# Variants of a nanobody against a Prevotellaceae S23 ribosomal protein

The target is the S23 ribosomal protein from Prevotellaceae: MNSKDYTFCFESIIAWQKAHAFVLLVYQITKLFPDEERFGLTSQFRRAAVSIEANIAEGYKKVGRQDKLRFMNIAQGSLEECRDYIILSRDLNYINRDQFHLLYDSITEASKLLNAYCNGIINNRALEQKI

The starting nanobody, numbered sequentially along its chain, is: EVQLVESGGGLVQPGRSLTLSCAASGFTISDNFFGWYRQAPGKQRELVAAILFEMTSYADSVKGRFTISRDNAKNSIYLQMNSLRPEDTALYYCAATDIDSKRIYWGQGTQVTVSS

Predicted complex (target, then binder):
Amino acid sequence: MNSKDYTFCFESIIAWQKAHAFVLLVYQITKLFPDEERFGLTSQFRRAAVSIEANIAEGYKKVGRQDKLRFMNIAQGSLEECRDYIILSRDLNYINRDQFHLLYDSITEASKLLNAYCNGIINNRALEQKI
Amino acid sequence: EVQLVESGGGLVQPGRSLTLSCAASGFTISDNFFGWYRQAPGKQRELVAAILFEMTSYADSVKGRFTISRDNAKNSIYLQMNSLRPEDTALYYCAATDIDSKRIYWGQGTQVTVSS
């Protein structure tokens, strides 16, 4: 048994790793936001970003594919919320073009890996509605 | 005192490669935003590549040809430029955003000339 099969380590989930990389970018870049946003957009953006990775981690230990997919769906929603905040941050001039592209490329990669993780869960179950 | 010093520019034939270096002093690069910019004669300064942590981003015109990287031990940022074209001729600048102070620091620039 190798370290890649370490059963309690959600850190091995690629979707989680990409979400986590995105969270680190959000925390660093939101330091550039105006101080007046500390309890506004800065707080909301960070909360939504953390929710992506937290729900992936929580779903990892759930029993049953339906429960896992419920948490993945919450993560997907938080991810799109973050996409909205990236666009808003650019349009409010809180981030420049370079910072926008870093965030947008990072969240796009996280989205692709999260969707793939969801499809893996879906494709490994029997048809839900068979008699 | 924060300083960014670019080097590695020069005259090169189309299709060849160059590596630009940006040595930072006066602050640590590991947690800060860095970009390579260029300005061609008569044009506005434009982003070429950006890096923060492990994430990179590139202008469409250089994707697949240019690679930004950093070496935290040398406190330096690099731009590997492959398959150079005459259109890449410009003055190249390294720029850093110190996230804590929100200040932007610019180097003096290094000239890249791609001549057929």

All structures and binding effects reported here, however plausible, are computed rather than measured.

## 1. D100G

Binder Asp100, in CDR3, only grazes target Lys31. Changing it to glycine is predicted to loosen the binder's hold. No reliable complex emerges, perhaps because glycine makes the loop too flexible. The starting nanobody remains the parent sequence, the best design so far and the basis of the next variant.

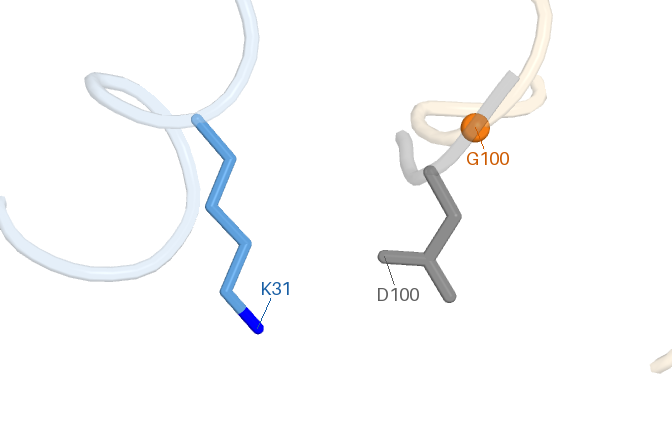
D100G beside target Lys31, with the old side chain gray, the new residue orange and the target's residues blue. In every panel, a dashed line is a polar contact in that particular model; the text goes by what most predictions agree on, which may be fewer bonds.

## 2. F33L and L52Y

Binder Phe33 (CDR1) rests against target Asp98, Gln99 and Leu102, and binder Leu52 (CDR2) against target Leu25, Gln28, Ile29 and Leu102. If the binder takes on F33L and L52Y, engagement will likely be impaired. Its placement is uncertain, and neither change can be singled out. Both are dropped.

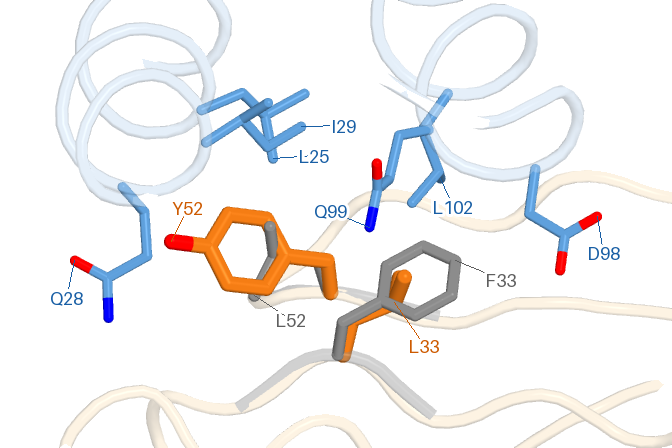
F33L and L52Y overlaid on the parent's pose, with target Leu25, Gln28, Ile29, Asp98, Gln99 and Leu102.

## 3. K102F

Binder Lys102 (CDR3) lies against target Leu32 and hydrogen-bonds to the backbone of target Phe33. The predicted effect of K102F is unfavorable for binding. The complex is poorly defined, possibly because a phenyl ring cannot donate that hydrogen bond. Lysine stays.

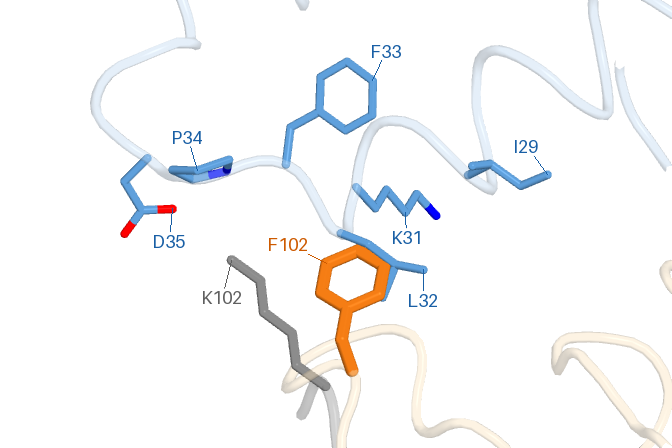
K102F overlaid on the parent's pose, near target Leu32, Phe33 and Asp35.

## 4. F53N and T56M

In CDR2, binder Phe53 covers target Leu24, Leu25 and Gln28, while binder Thr56 brushes target Leu102 and Asp105. With F53N and T56M, the complex is expected to form less readily. No dependable arrangement is found. Losing the ring over the leucines may contribute, but its effect is not isolated. Neither change is kept.

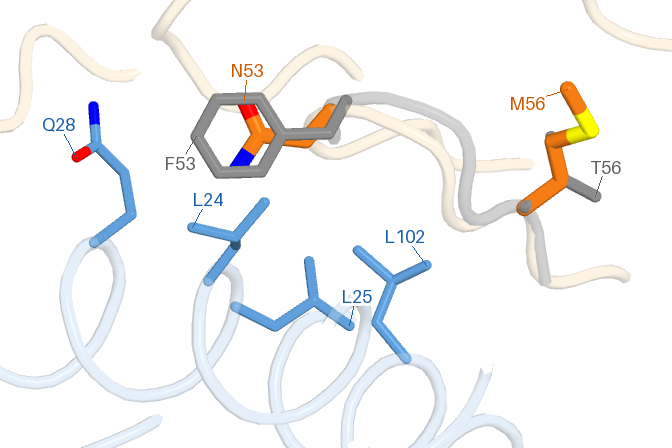
F53N and T56M overlaid on the parent's pose, with target Leu24, Leu25, Gln28 and Leu102.

## 5. T56I

Binder Thr56, at the margin of target Leu102 and Asp105, now changes alone. In predicted binding, the T56I variant is impaired, and its position on the target is unclear. This edge site may prefer a small polar side chain, and threonine is retained.

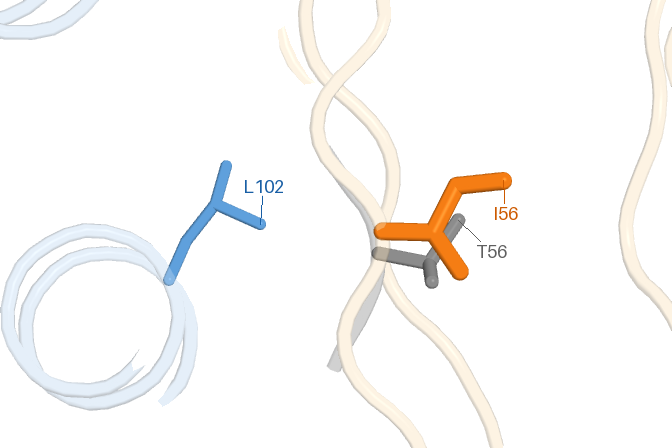
T56I beside target Leu102.

## 6. M55L

Binder Met55 (CDR2) contacts target Leu25, Leu102 and Ser106. Changing it to leucine loosens the modelled hold and leaves no trustworthy geometry. Both residues are hydrophobic, so methionine's flexible, unbranched shape may be what fits. The parent sequence stands.

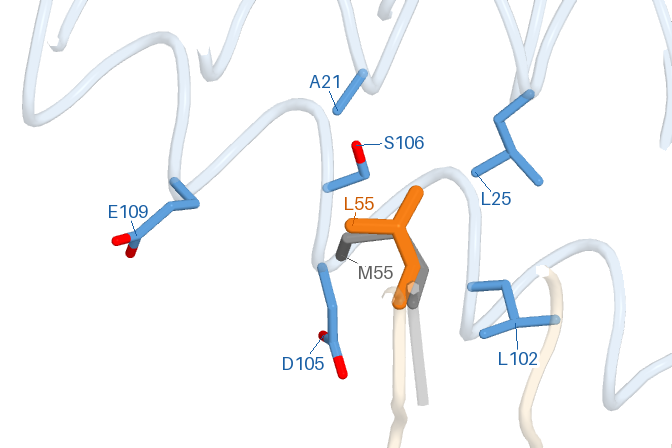
M55L among target Leu25, Leu102, Asp105 and Ser106.

## 7. I99Q

Binder Ile99 (CDR3) sits against target Gln28, Lys31 and Leu32. If the binder takes on I99Q, engagement will likely weaken. New contacts cannot be assigned, but a polar amide probably suits the surface around target Leu32 poorly. The change is discarded.

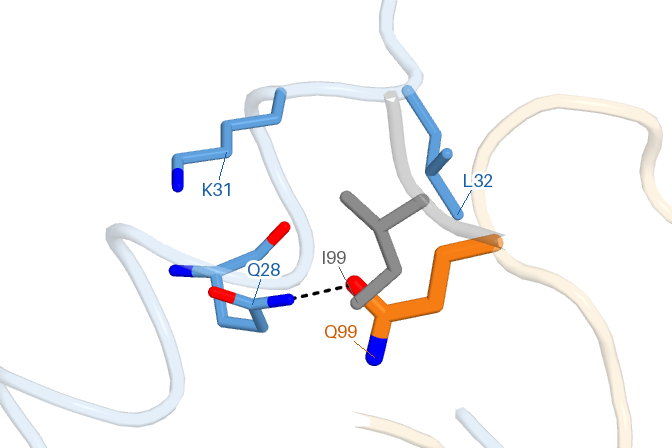
I99Q with target Gln28, Lys31 and Leu32.

## 8. F33R

F33R replaces the binder ring that meets target Asp98, Gln99 and Leu102. Its computed effect on binding is unfavorable, with no settled binding mode. Arginine could in principle pair with the aspartate, but apparently cannot replace the aromatic packing. Phenylalanine stays.

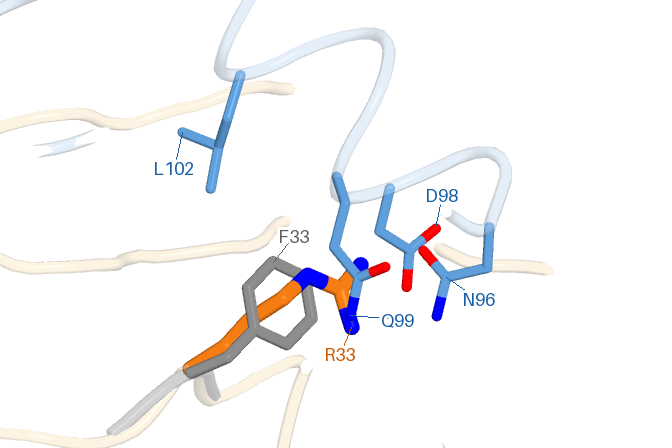
F33R overlaid on the parent's pose, near target Asp98, Gln99 and Leu102.

## 9. I99F

I99F enlarges the binder side chain facing target Gln28, Lys31 and Leu32. With this change, the complex is predicted to form more readily. The ring contacts target Gln28, Ile29 and Leu32, and reaching Ile29 may improve hydrophobic packing in this background. This variant becomes the parent sequence.

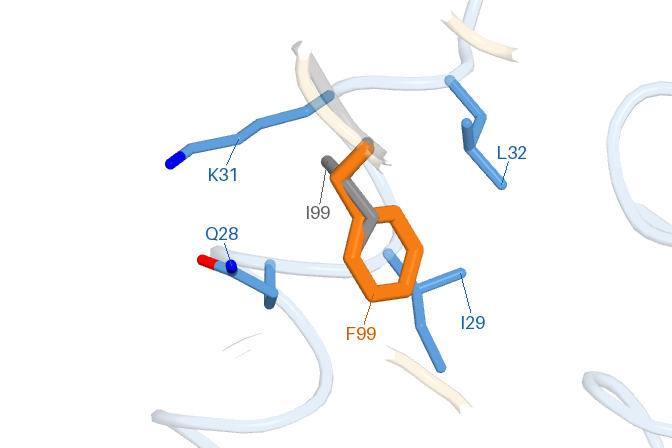
I99F with target Gln28, Ile29, Lys31 and Leu32.

## 10. F33N and F99Q

Binder Phe33 meets target Asp98, Gln99 and Leu102, and binder Phe99 meets target Gln28, Ile29 and Leu32. Changing them to asparagine and glutamine makes the predicted hold far looser. The binder cannot be placed reliably, plausibly because amides replace nonpolar packing on both target helices. Both changes are rejected.

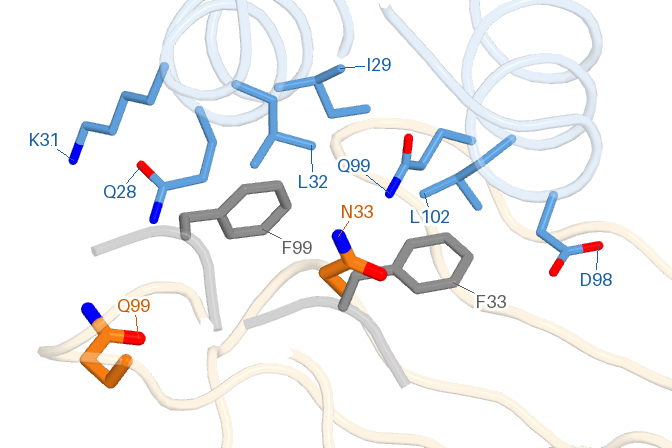
F33N and F99Q overlaid on the parent's pose, near target Gln28, Ile29, Leu32, Asp98, Gln99 and Leu102.

## 11. F34L and I104T

Binder Phe34 (CDR1) has no consistent target contact, and binder Ile104 (CDR3) only skims target Asn96. If the binder takes on F34L and I104T, engagement will likely be greatly enhanced. Neither new residue touches the target steadily, so contacts do not explain the gain. An effect on loop conformation is possible, from either change or both. The pair enters the parent sequence.

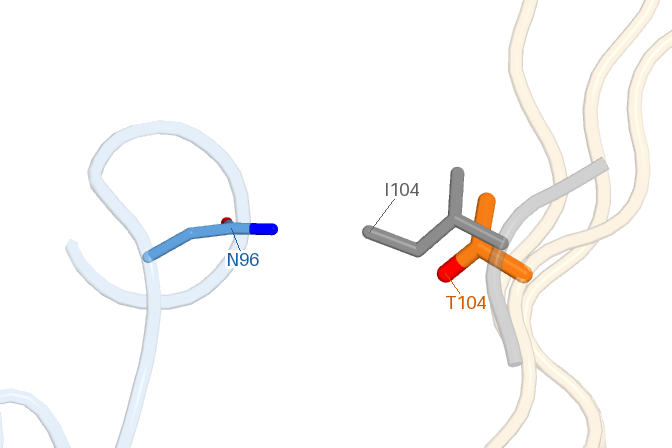
I104T beside target Asn96.

## 12. S57I

In the current parent sequence, binder Ser57 (CDR2) makes only glancing contact with target Leu102 and Asp105. The predicted effect of S57I is favorable for binding. Isoleucine settles against target Asp98, His101 and Leu102, probably filling space that serine leaves open. The change is carried forward.

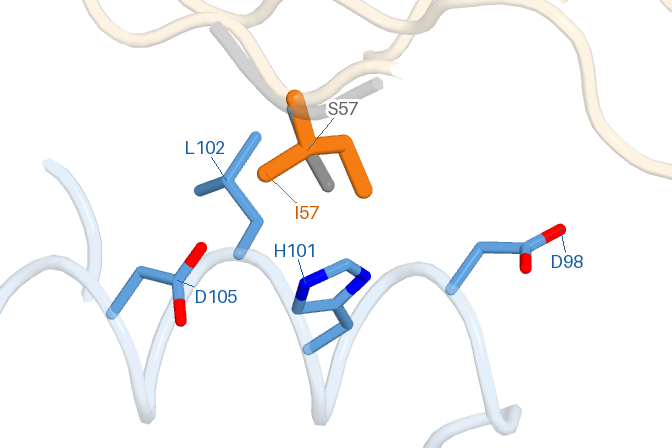
S57I with target Asp98, His101, Leu102 and Asp105.

## 13. L52V and F53Y

Binder Leu52 now contacts target Leu25, Ile29 and Leu102, and binder Phe53 contacts target Leu24 and Gln28. With L52V and F53Y, the complex is expected to form less readily. Tyrosine keeps the ring's partners, but valine falls short of target Ile29. Binder Met55 also loses target Leu102, and binder Thr97 loses target Leu32. Thinner packing is a likely cause, though the changes are not separated. Neither is adopted.

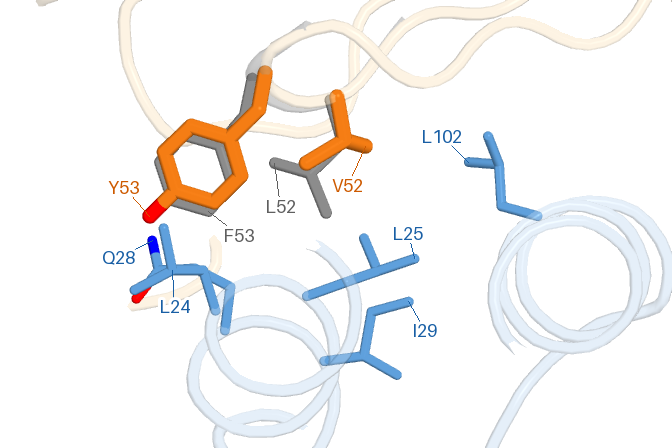
L52V and F53Y with target Leu24, Leu25, Gln28, Ile29 and Leu102.

## 14. L52Y

Binder Leu52, nestled among target Leu25, Ile29 and Leu102, here changes alone. In modelled binding, the L52Y variant is severely impaired. No credible complex results, suggesting that tyrosine is too bulky or polar for this hydrophobic site. Leucine remains.

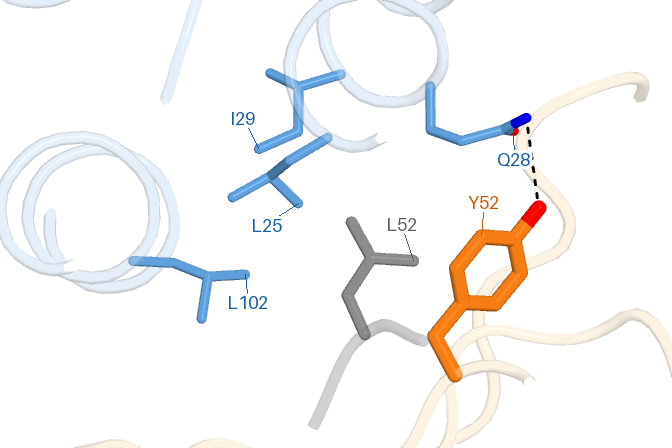
L52Y with target Leu25, Gln28, Ile29 and Leu102.

## 15. F99I

Binder Phe99 now spans target Gln28, Ile29, Lys31 and Leu32. Changing it back to isoleucine leaves the predicted hold about the same. Isoleucine misses target Ile29, and binder Thr97 loses target Leu32, but binder Leu52, Phe53 and Ile57 gain target Gln28, Leu25 and Asp105, respectively. These shifts may compensate, so the ring's earlier advantage seems to depend on the surrounding sequence. The parent sequence keeps phenylalanine.

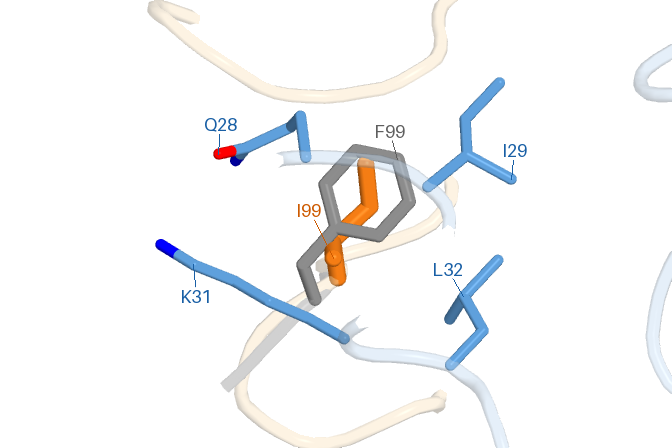
F99I with target Gln28, Ile29, Lys31 and Leu32.

## 16. F33Y and F99M

Binder Phe33 lies on target Asp98, Gln99 and Leu102, and binder Phe99 on target Gln28, Ile29, Lys31 and Leu32. The computed effect of F33Y with F99M is strongly unfavorable for binding. Tyrosine loses target Asp98, and methionine loses target Lys31. Binder Tyr37 gives up its hydrogen bond and packing with target Asp98, and binder Thr97 leaves target Leu32, although binder Phe53 gains target Leu25. The added hydroxyl may disturb the aspartate's surroundings, but methionine could also contribute. Both changes are dropped.

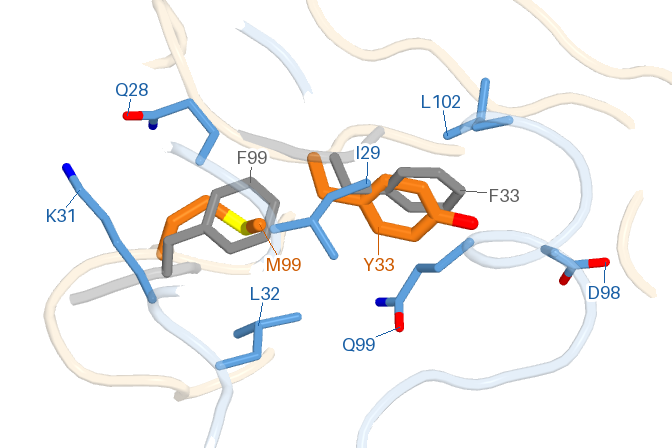
F33Y and F99M with target Gln28, Ile29, Lys31, Leu32, Asp98, Gln99 and Leu102.

## 17. I57Y

Binder Ile57 presses against target Asp98, His101 and Leu102. With I57Y, the complex is predicted to form far less readily. Tyrosine touches target His101 and Asp105 but loses Asp98 and Leu102, suggesting that the ring cannot fit where isoleucine sits. The parent sequence is unchanged.

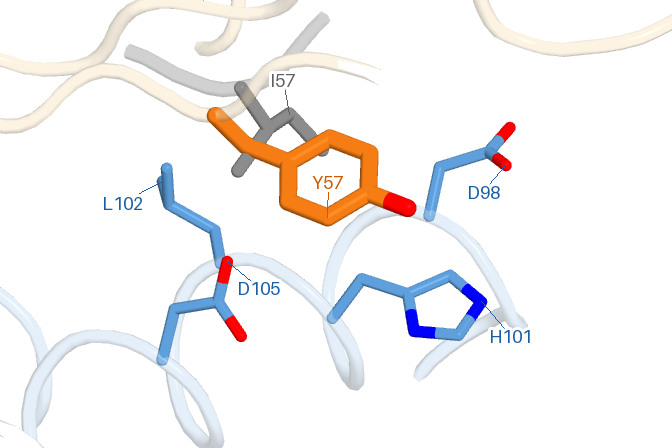
I57Y with target Asp98, His101, Leu102 and Asp105.

## What the predictions favor

The best design is variant 12, which carries F34L, S57I, I99F and I104T. Its interface is confidently modelled, and its predicted binding is far better than that of the starting nanobody.

Its sequence is: EVQLVESGGGLVQPGRSLTLSCAASGFTISDNFLGWYRQAPGKQRELVAAILFEMTIYADSVKGRFTISRDNAKNSIYLQMNSLRPEDTALYYCAATDFDSKRTYWGQGTQVTVSS

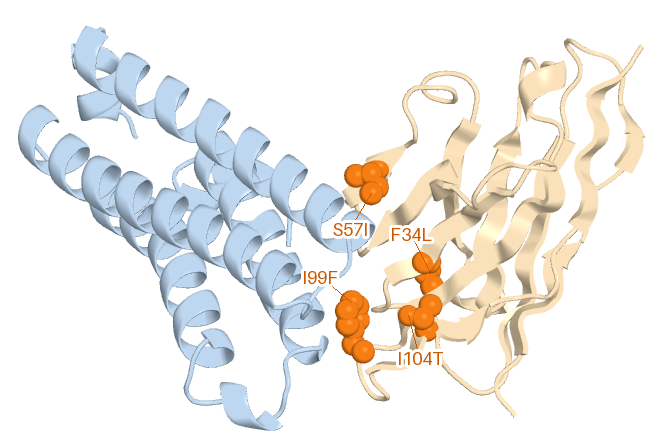
The final complex, with the target pale blue, the binder pale orange and side chains that differ from the start as orange spheres.

The predictions favor closely fitted hydrophobic side chains across the target's helical stretches Leu24–Leu32 and Asp98–Ser106. On the binder, that means phenylalanine at 33, leucine at 52, flexible methionine at 55, isoleucine at 57 and either phenylalanine or isoleucine at 99. A ring at 53 probably helps, though it is never changed alone. Binder Leu34 and Thr104 are favored as a pair despite lacking steady target contacts.

Polar contacts complete the modelled interface. The backbone of binder Asp31 hydrogen-bonds to target Gln28. Binder framework Tyr37 hydrogen-bonds to target Asp98, which also touches binder Leu47. Binder Lys102 bonds to the backbone of target Phe33 and forms a salt bridge with target Asp35.

The predictions disfavor tyrosine at binder positions 52 and 57, arginine at 33, leucine at 55, glutamine at 99 and phenylalanine at 102. Marginal contact does not make a position free to change, since both T56I and D100G weaken predicted binding.